Designing a minibinder against an integron gene cassette protein

The target is an integron gene cassette protein from Gammaproteobacteria, possibly just one domain of it. The site is a face of beta strands with exposed hydrophobic side chains, bordered by largely acidic loops. The binder is a helical protein of 72 residues.

Target sequence: MSISLFLEVEVGSSFEAVLQALDSIQVAYSDDLDKLQGYLPASNTGFGFRIVEPSEAVVAEGLEAEWRMGLLGSFHFRASGFECAWEEICRFIKRYAAVCESRFVLSFQFESIYAARFEQDLIFPDPAAP

Starting binder: QETPDERFERIRSFLVDQIVLVAFGLPSETAEGFRRALAAMAPEIERLPPRERDALNRIAGLTLRQLERAEQ

Modelled complex:
């Protein structure tokens, strides 16, 4: 059984901050024009990022965001590896939040919110709190 | 027999899997094939409670646009 988490990031975001966050946690990636993809090494979590243009309304449930999504990240891993994957994804999210000011939401398949920046602070709502 | 929750999860999984495939540069449905699949699922989606129906429609819209962009 596989799980996907999706990172919806405010319009105006570019790959630059994603690359900085990946570099700071020493994660390798392939950067082919309009896509950015790779694997988080400890958990073997697959990731992929794409620019969303035109922008989209935020899709994750329970959120009526005033901002629009301009970048979409995907994290894909086996459910049996959730703890390891979550630790690595959290490391990425924390570094990403430190290198940019974009608002974002990380959700379980556009349902439960596992991490977000609604205004200025990174939060980890229950039950996905680290 | 499939429950409404199981139907929601099955359809959501199909939609999000396309987004994942596009994100990894792997073979996904074509945009046209996806439109046909979505049309075939429309009666099942319309029978879901309004929140779930609206959620799937939003995900499907995003999925279609990701598939279209990948083809350009």
């Amino acid at each position: 059984m596989s799980i996907s988490l999706f990172l919806e990031v405010e319009v105006g975001s570019s790959f630059e901050a994603v690359l900085q966050a990946l570099d700071s946690i020493q994660v390798a990636y392939s950067d082919d024009l309009d896509k950015l993809q790779g694997y988080l090494p400890a958990s073997n979590t697959g990731f992929g990022f794409r620019i969303v243009e035109p922008s989209e309304a935020v899709v994750a449930e329970g959120l009526e965001a005033e901002w629009r999504m301009g970048l979409l990240g995907s994290f894909h891993f086996r459910a049996s590896g959730f703890e390891c994957a979550w630790e690595e994804i959290c490391r990425f999210i924390k570094r990403y939040a430190a290198v940019c000011e974009s608002r974002f939401v990380l959700s379980f398949q556009f349902e439960s919110i596992y991490a977000a920046r609604f205004e200025q602070d990174l939060i980890f709502p229950d039950p996905a709190a680290p | 027999q499939e429950t409404p929750d199981e139907r929601f999860e099955r359809i959501r999984s199909f939609l999000v899997d396309q987004i994942v495939l596009v994100a990894f540069g792997l073979p996904s449905e074509t945009a046209e094939g996806f439109r046909r699949a979505l049309a075939a699922m429309a009666p099942e989606i319309e029978r879901l409670p309004p929140r779930e129906r609206d959620a799937l429609n939003r995900i499907a819209g995003l999925t279609l646009r990701q598939l279209e962009r990948a083809e350009q």

Every structure and outcome here is computed, and no binding has been measured.

At the start, the binder's first helix crosses the strands, with V16, I19 and V20 on target F6, and R12 paired with target E111. From the third helix, I59 and L62 touch target F110, and R65 pairs with target E56. Each step mutates the running best, initially this design, and is compared with it.

Under A23V+I59Y, predicted affinity falls sharply. Binder V23 spreads from target G48 onto F49, R50, L72 and S74, while Y59 keeps target F110 and adds hydrogen bonds to Q109 and E111. Binder V16 loses target F110, possibly crowded out, but the mostly richer contacts do not explain the fall.

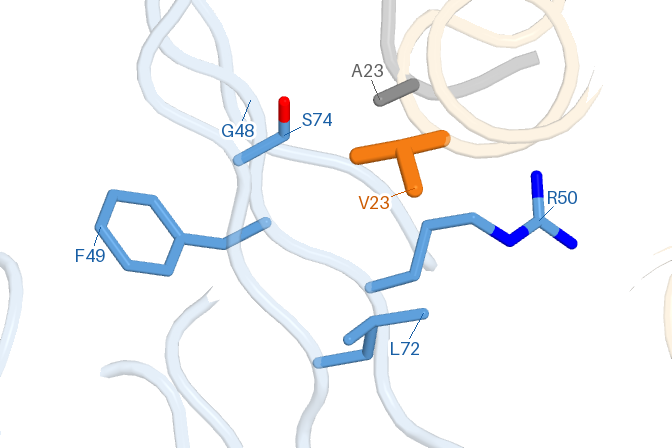
A23V beside target G48, R50, L72 and S74, with the old side chain gray, the new one orange and target residues blue. Dashes in these pictures mark polar contacts in a single prediction; the text goes by what most predictions agree on, which may be fewer bonds.

R65Y+R69Y comes out as strongly affinity-reducing in the prediction. The binder's arginines had made a salt bridge to target E56 and a hydrogen bond to the backbone of E53. With tyrosines, no reliable placement emerges. Removing positive charge beside an acidic loop is a plausible cause.

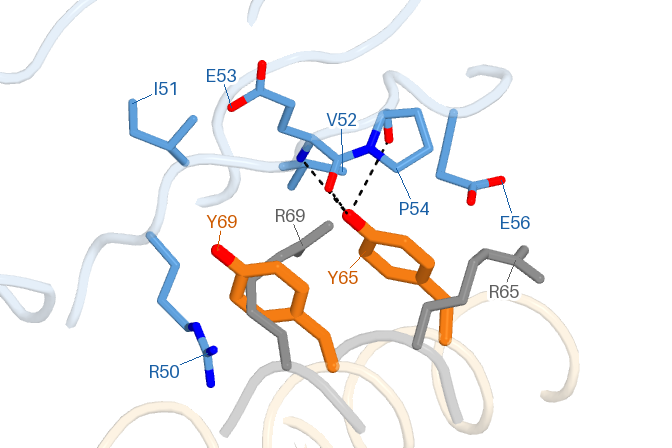
R65Y and R69Y near target E53, P54 and E56.

The F24V+A55G+L62I variant shows greatly reduced predicted binding. Binder F24 had covered target G46, F47 and H76, L62 had lain against E56, V59, M69 and F110, and A55 had no lasting contact. The modelled complex is now too uncertain to read. Two hydrophobic contacts change and glycine may loosen the helix, so blame cannot be assigned.

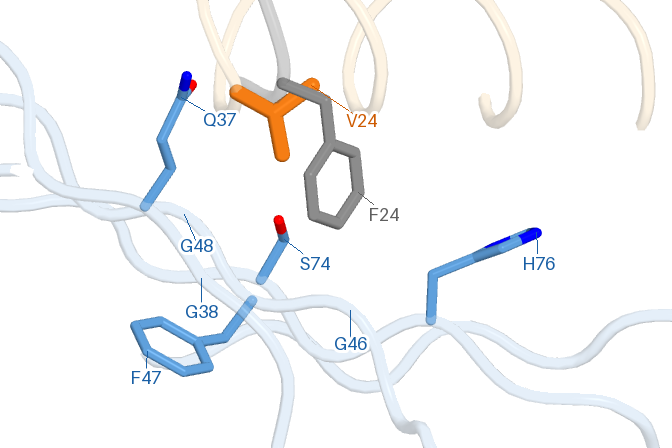
F24V with target G46, F47, G48 and H76.

The predicted effect of V16F+R69F is very detrimental. Again the binder finds no convincing position. Its V16 had fitted against target F6, Q109 and F110, where a ring may be too large, and phenylalanine cannot replace the hydrogen bond from binder R69 to target E53.

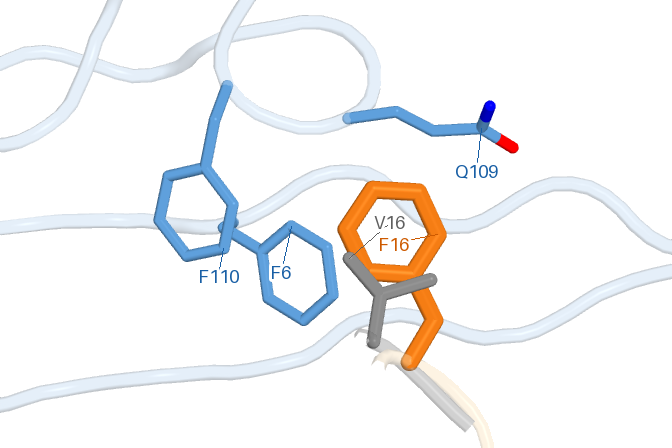
V16F with target F6, Q109 and F110.

With I19L+A23Q+A55K, the binder is predicted to bind more strongly than the running best. Binder L19 keeps target F6 and F110 and also reaches L72. Where A23 touched only target G48, Q23 hydrogen-bonds to S74 and the backbone of L72, and through its own backbone to R50. Binder K55, replacing an idle alanine, forms salt bridges with target E61 and E111 and a hydrogen bond to the backbone of F110. Each could contribute, and all three are carried forward.

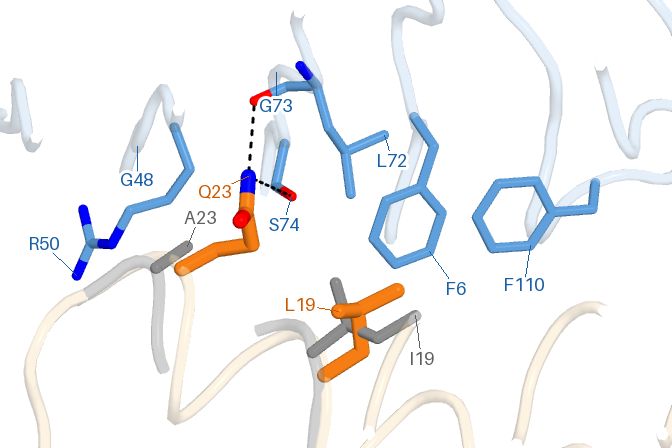
A23Q and I19L with target F6, R50, L72, S74 and F110.

Given R12Q+L19I, the binder is expected to bind less readily. Its Q12 trades the salt bridge with target E111 for neutral hydrogen bonds to Q109 and E111. Isoleucine at binder position 19 branches closer to the backbone than leucine and gives up target L72. Either loss could matter.

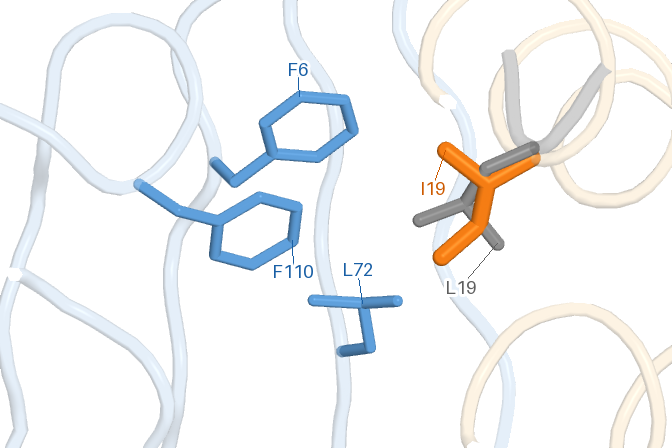
L19I with target F6, L72 and F110.

Under L62Y+R69N, modelled affinity moves downward. Binder Y62 touches the same target residues as the leucine it replaces, V52, E56, M69 and L72. The clearer change is at binder R69, which in the running best forms salt bridges with target D34 and E53. Asparagine, short and neutral, only grazes E53.

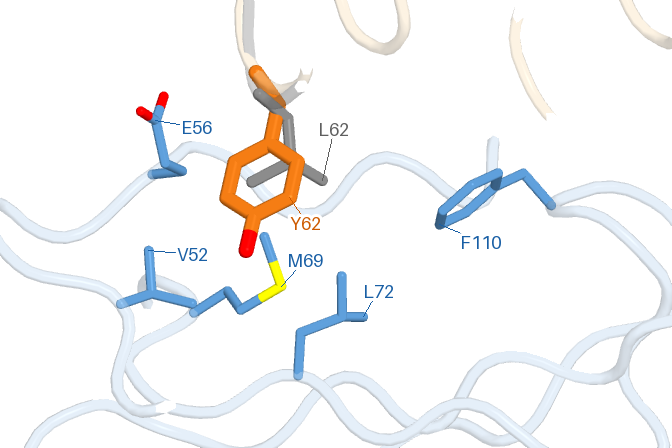
L62Y with target V52, E56, M69 and L72.

L19M+K55E is predicted to be strongly affinity-reducing. Binder M19 holds target F6 and L72 but lets go of F110. E55 loses the lysine's salt bridges and puts negative charge beside target E111, as binder E9 now does too. Repulsion probably compounds the poorer packing.

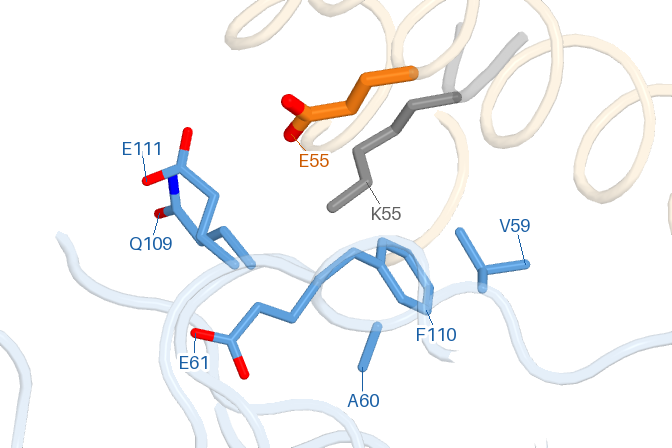
K55E with target V59, E61, F110 and E111.

The L19V+I59Q variant shows much weaker binding in the model. Binder V19 reaches only target F6, losing L72 and F110. Q59 still touches target F110 and adds V59, but brings a polar amide to a hydrophobic patch. Binder R12 also loses its salt bridge to target E111.

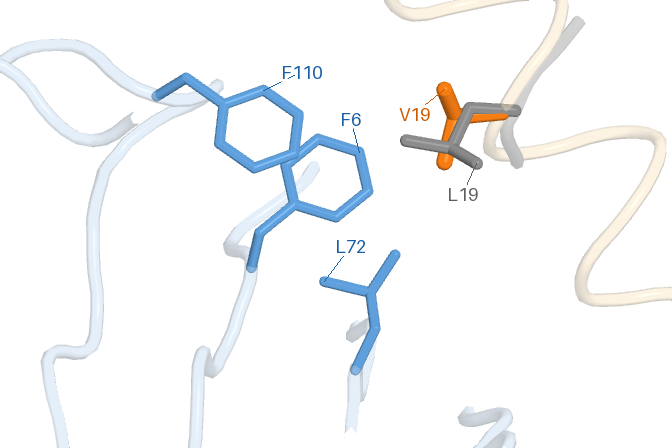
L19V with target F6, L72 and F110.

The computed effect of L62I+R65F is severely detrimental. Of the leucine's target partners, binder I62 keeps only M69, suggesting that shape matters as well as hydrophobicity. Binder F65 settles on target V52 and E53, at the cost of the salt bridge to E56.

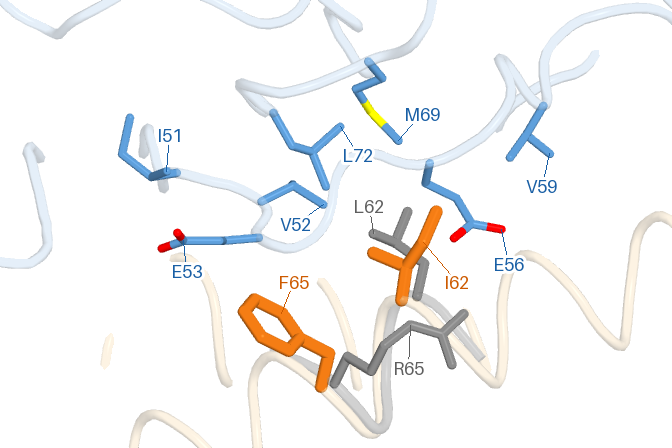
L62I and R65F with target V52, E53, E56, M69 and L72.

With Q23N+I59L, predicted binding is weaker than in the running best. Binder N23, one methylene shorter, keeps the hydrogen bond to target S74 but bonds to the backbone of G48 and no longer reaches L72. Binder L59 touches target F110 as isoleucine did, so the shortened amide is the likelier cause.

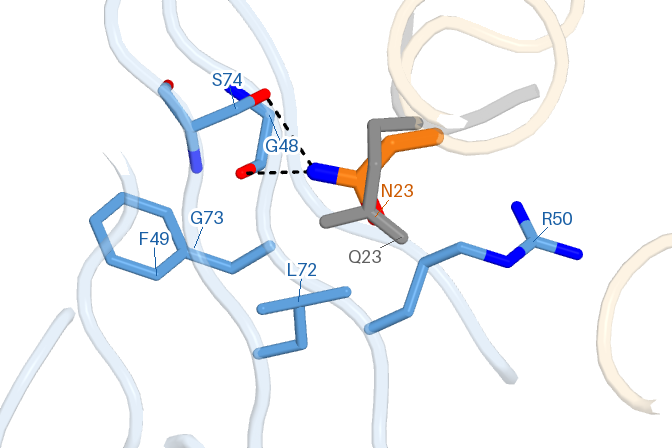
Q23N with target G48, R50, L72 and S74.

Carrying V20D+L62Q+Q66F, the binder is expected to bind far less readily. Its D20 swaps packing on target F6 for hydrogen bonds to S4 and H76, and Q62 swaps the leucine's packing for a hydrogen bond to target E56. Binder F66 covers target R50, V52 and L72, where glutamine had little contact. The gains seem not to repay the cost of burying polar groups.

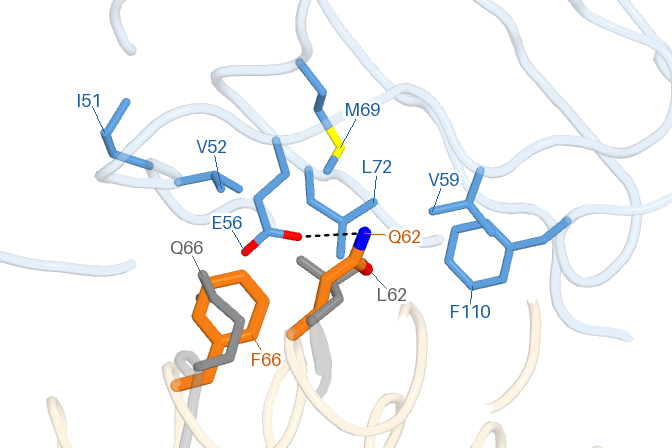
L62Q and Q66F with target V52, E56, M69 and L72.

Under L19M+K55V, predicted affinity drops. Binder M19 again misses target F110, and V55 only brushes the loop around target E61, with no salt bridges. The drop is smaller than with L19M+K55E, which isolates binder position 55: glutamate appears to suit this acidic spot even less than a neutral residue does.

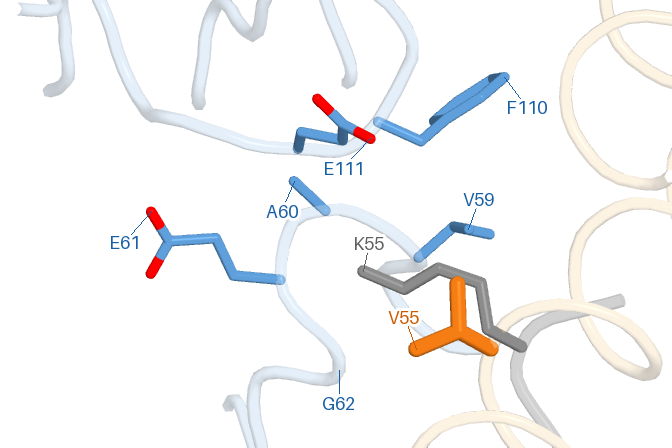
K55V with target V59, E61, F110 and E111.

L19F+R51K+R58I ranks as affinity-reducing in the prediction. Binder F19 also misses target F110, and K51 shifts its salt bridge from target E61 to E64. Binder I58 rests on target E56, A57 and V59 but cannot make the arginine's hydrogen bond to the backbone of target V58. Binder Q23 also loses target L72, perhaps displaced by the ring.

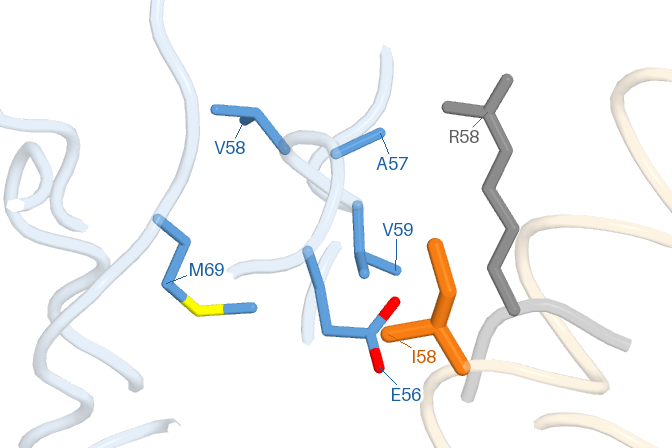
R58I with target E56, A57, V58 and V59.

The K55Y+R69E variant shows sharply reduced predicted binding. Binder Y55 lies against target V59, E61 and F110 and hydrogen-bonds to the backbone of Q109, but the lysine's salt bridges are gone. Binder E69 turns attraction to target D34 into likely repulsion. Both mutations remove positive charge facing acidic residues.

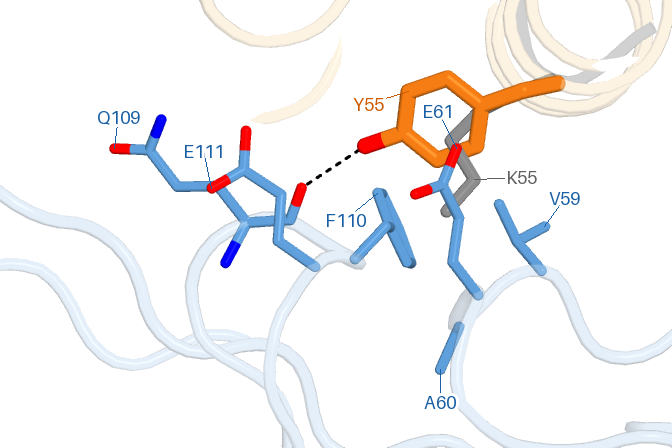
K55Y with target V59, E61, F110 and E111.

The modelled effect of V22W+R65N is detrimental. Binder W22 keeps the valine's backbone hydrogen bond to target R50 and adds packing against it. Binder N65 reduces the salt bridge with target E56 to a neutral hydrogen bond, and binder R51 and R58 lose polar contacts too. These losses may outweigh the added ring.

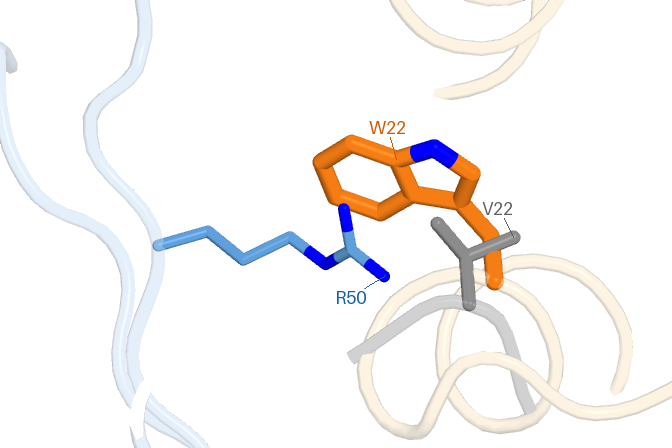
V22W beside target R50.

With F8Y+R65K, the binder is predicted to bind more strongly than the running best. Its F8 had only skimmed target E111, whereas Y8 leans on it and donates a hydrogen bond. Binder K65, unlike the earlier replacements there, keeps the charge and the salt bridge to target E56, and it adds contact with V52 and a hydrogen bond to the backbone of P54. Both are kept, with the credit unresolved.

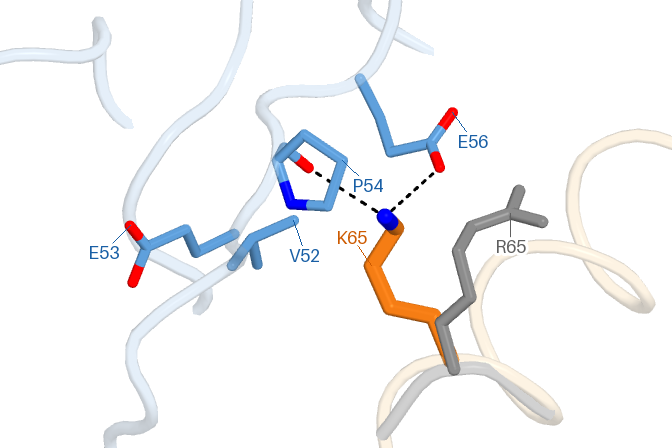
R65K with target V52, E53, P54 and E56.

Given V16A+A70E, the binder is expected to bind more readily. Its A16 touches target F6 and Q109 as valine did, and binder R12 and S13 gain contacts with Q109, perhaps because the helix can sit closer. Binder E70 forms a salt bridge with target K35, where alanine had no steady partner. Although binder L62 loses target V52 and L72, the pair is carried forward.

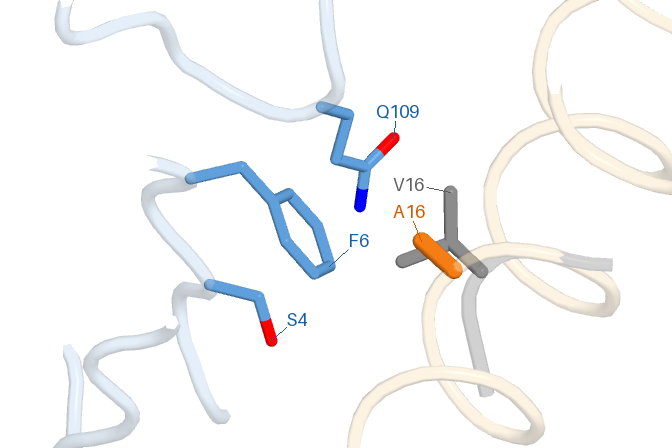
V16A with target S4, F6 and Q109.

The best design overall is therefore F8Y+V16A+I19L+A23Q+A55K+R65K+A70E. It has a confidently modelled interface and is predicted to bind far better than the start.

Final binder: QETPDERYERIRSFLADQLVLVQFGLPSETAEGFRRALAAMAPEIERLPPRERDKLNRIAGLTLKQLEREEQ

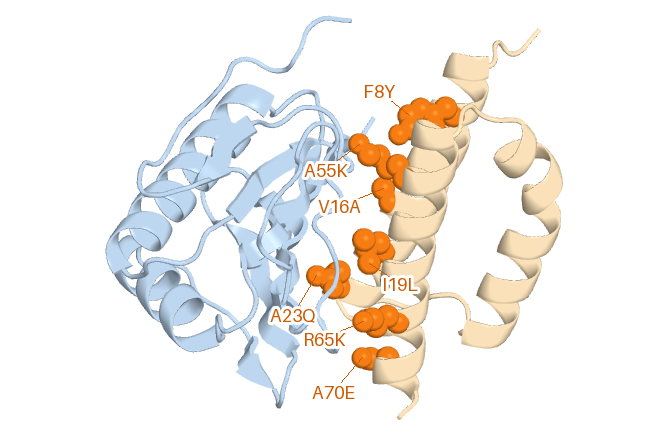
The final complex, with the target pale blue, the binder pale orange and side chains that differ from the start as orange spheres.

The predictions favor a closely fitted hydrophobic center with matched charges around it, although mutations always came in groups and single-position preferences are inferences. Over target F6, L72 and F110, the binder does best with leucine at 19, the only residue tried there that reaches all three, alongside a small residue at 16 and valine at 20. Binder F24 covers the strand at target G46 to G48, and I59 and L62 pack against target F110. At binder position 23, glutamine has the length to hydrogen-bond with both target S74 and the backbone of L72.

Around the rim, the predictions favor positive binder residues: R12 and K55 for target E111, K65 for E56 and R69 for D34. Binder Y8 offers target E111 a hydroxyl, and binder E70 puts its negative charge opposite target K35. They argue against neutralizing or reversing those positive charges, putting polar or beta-branched residues in place of the central leucines, and adding large rings merely to gain contact.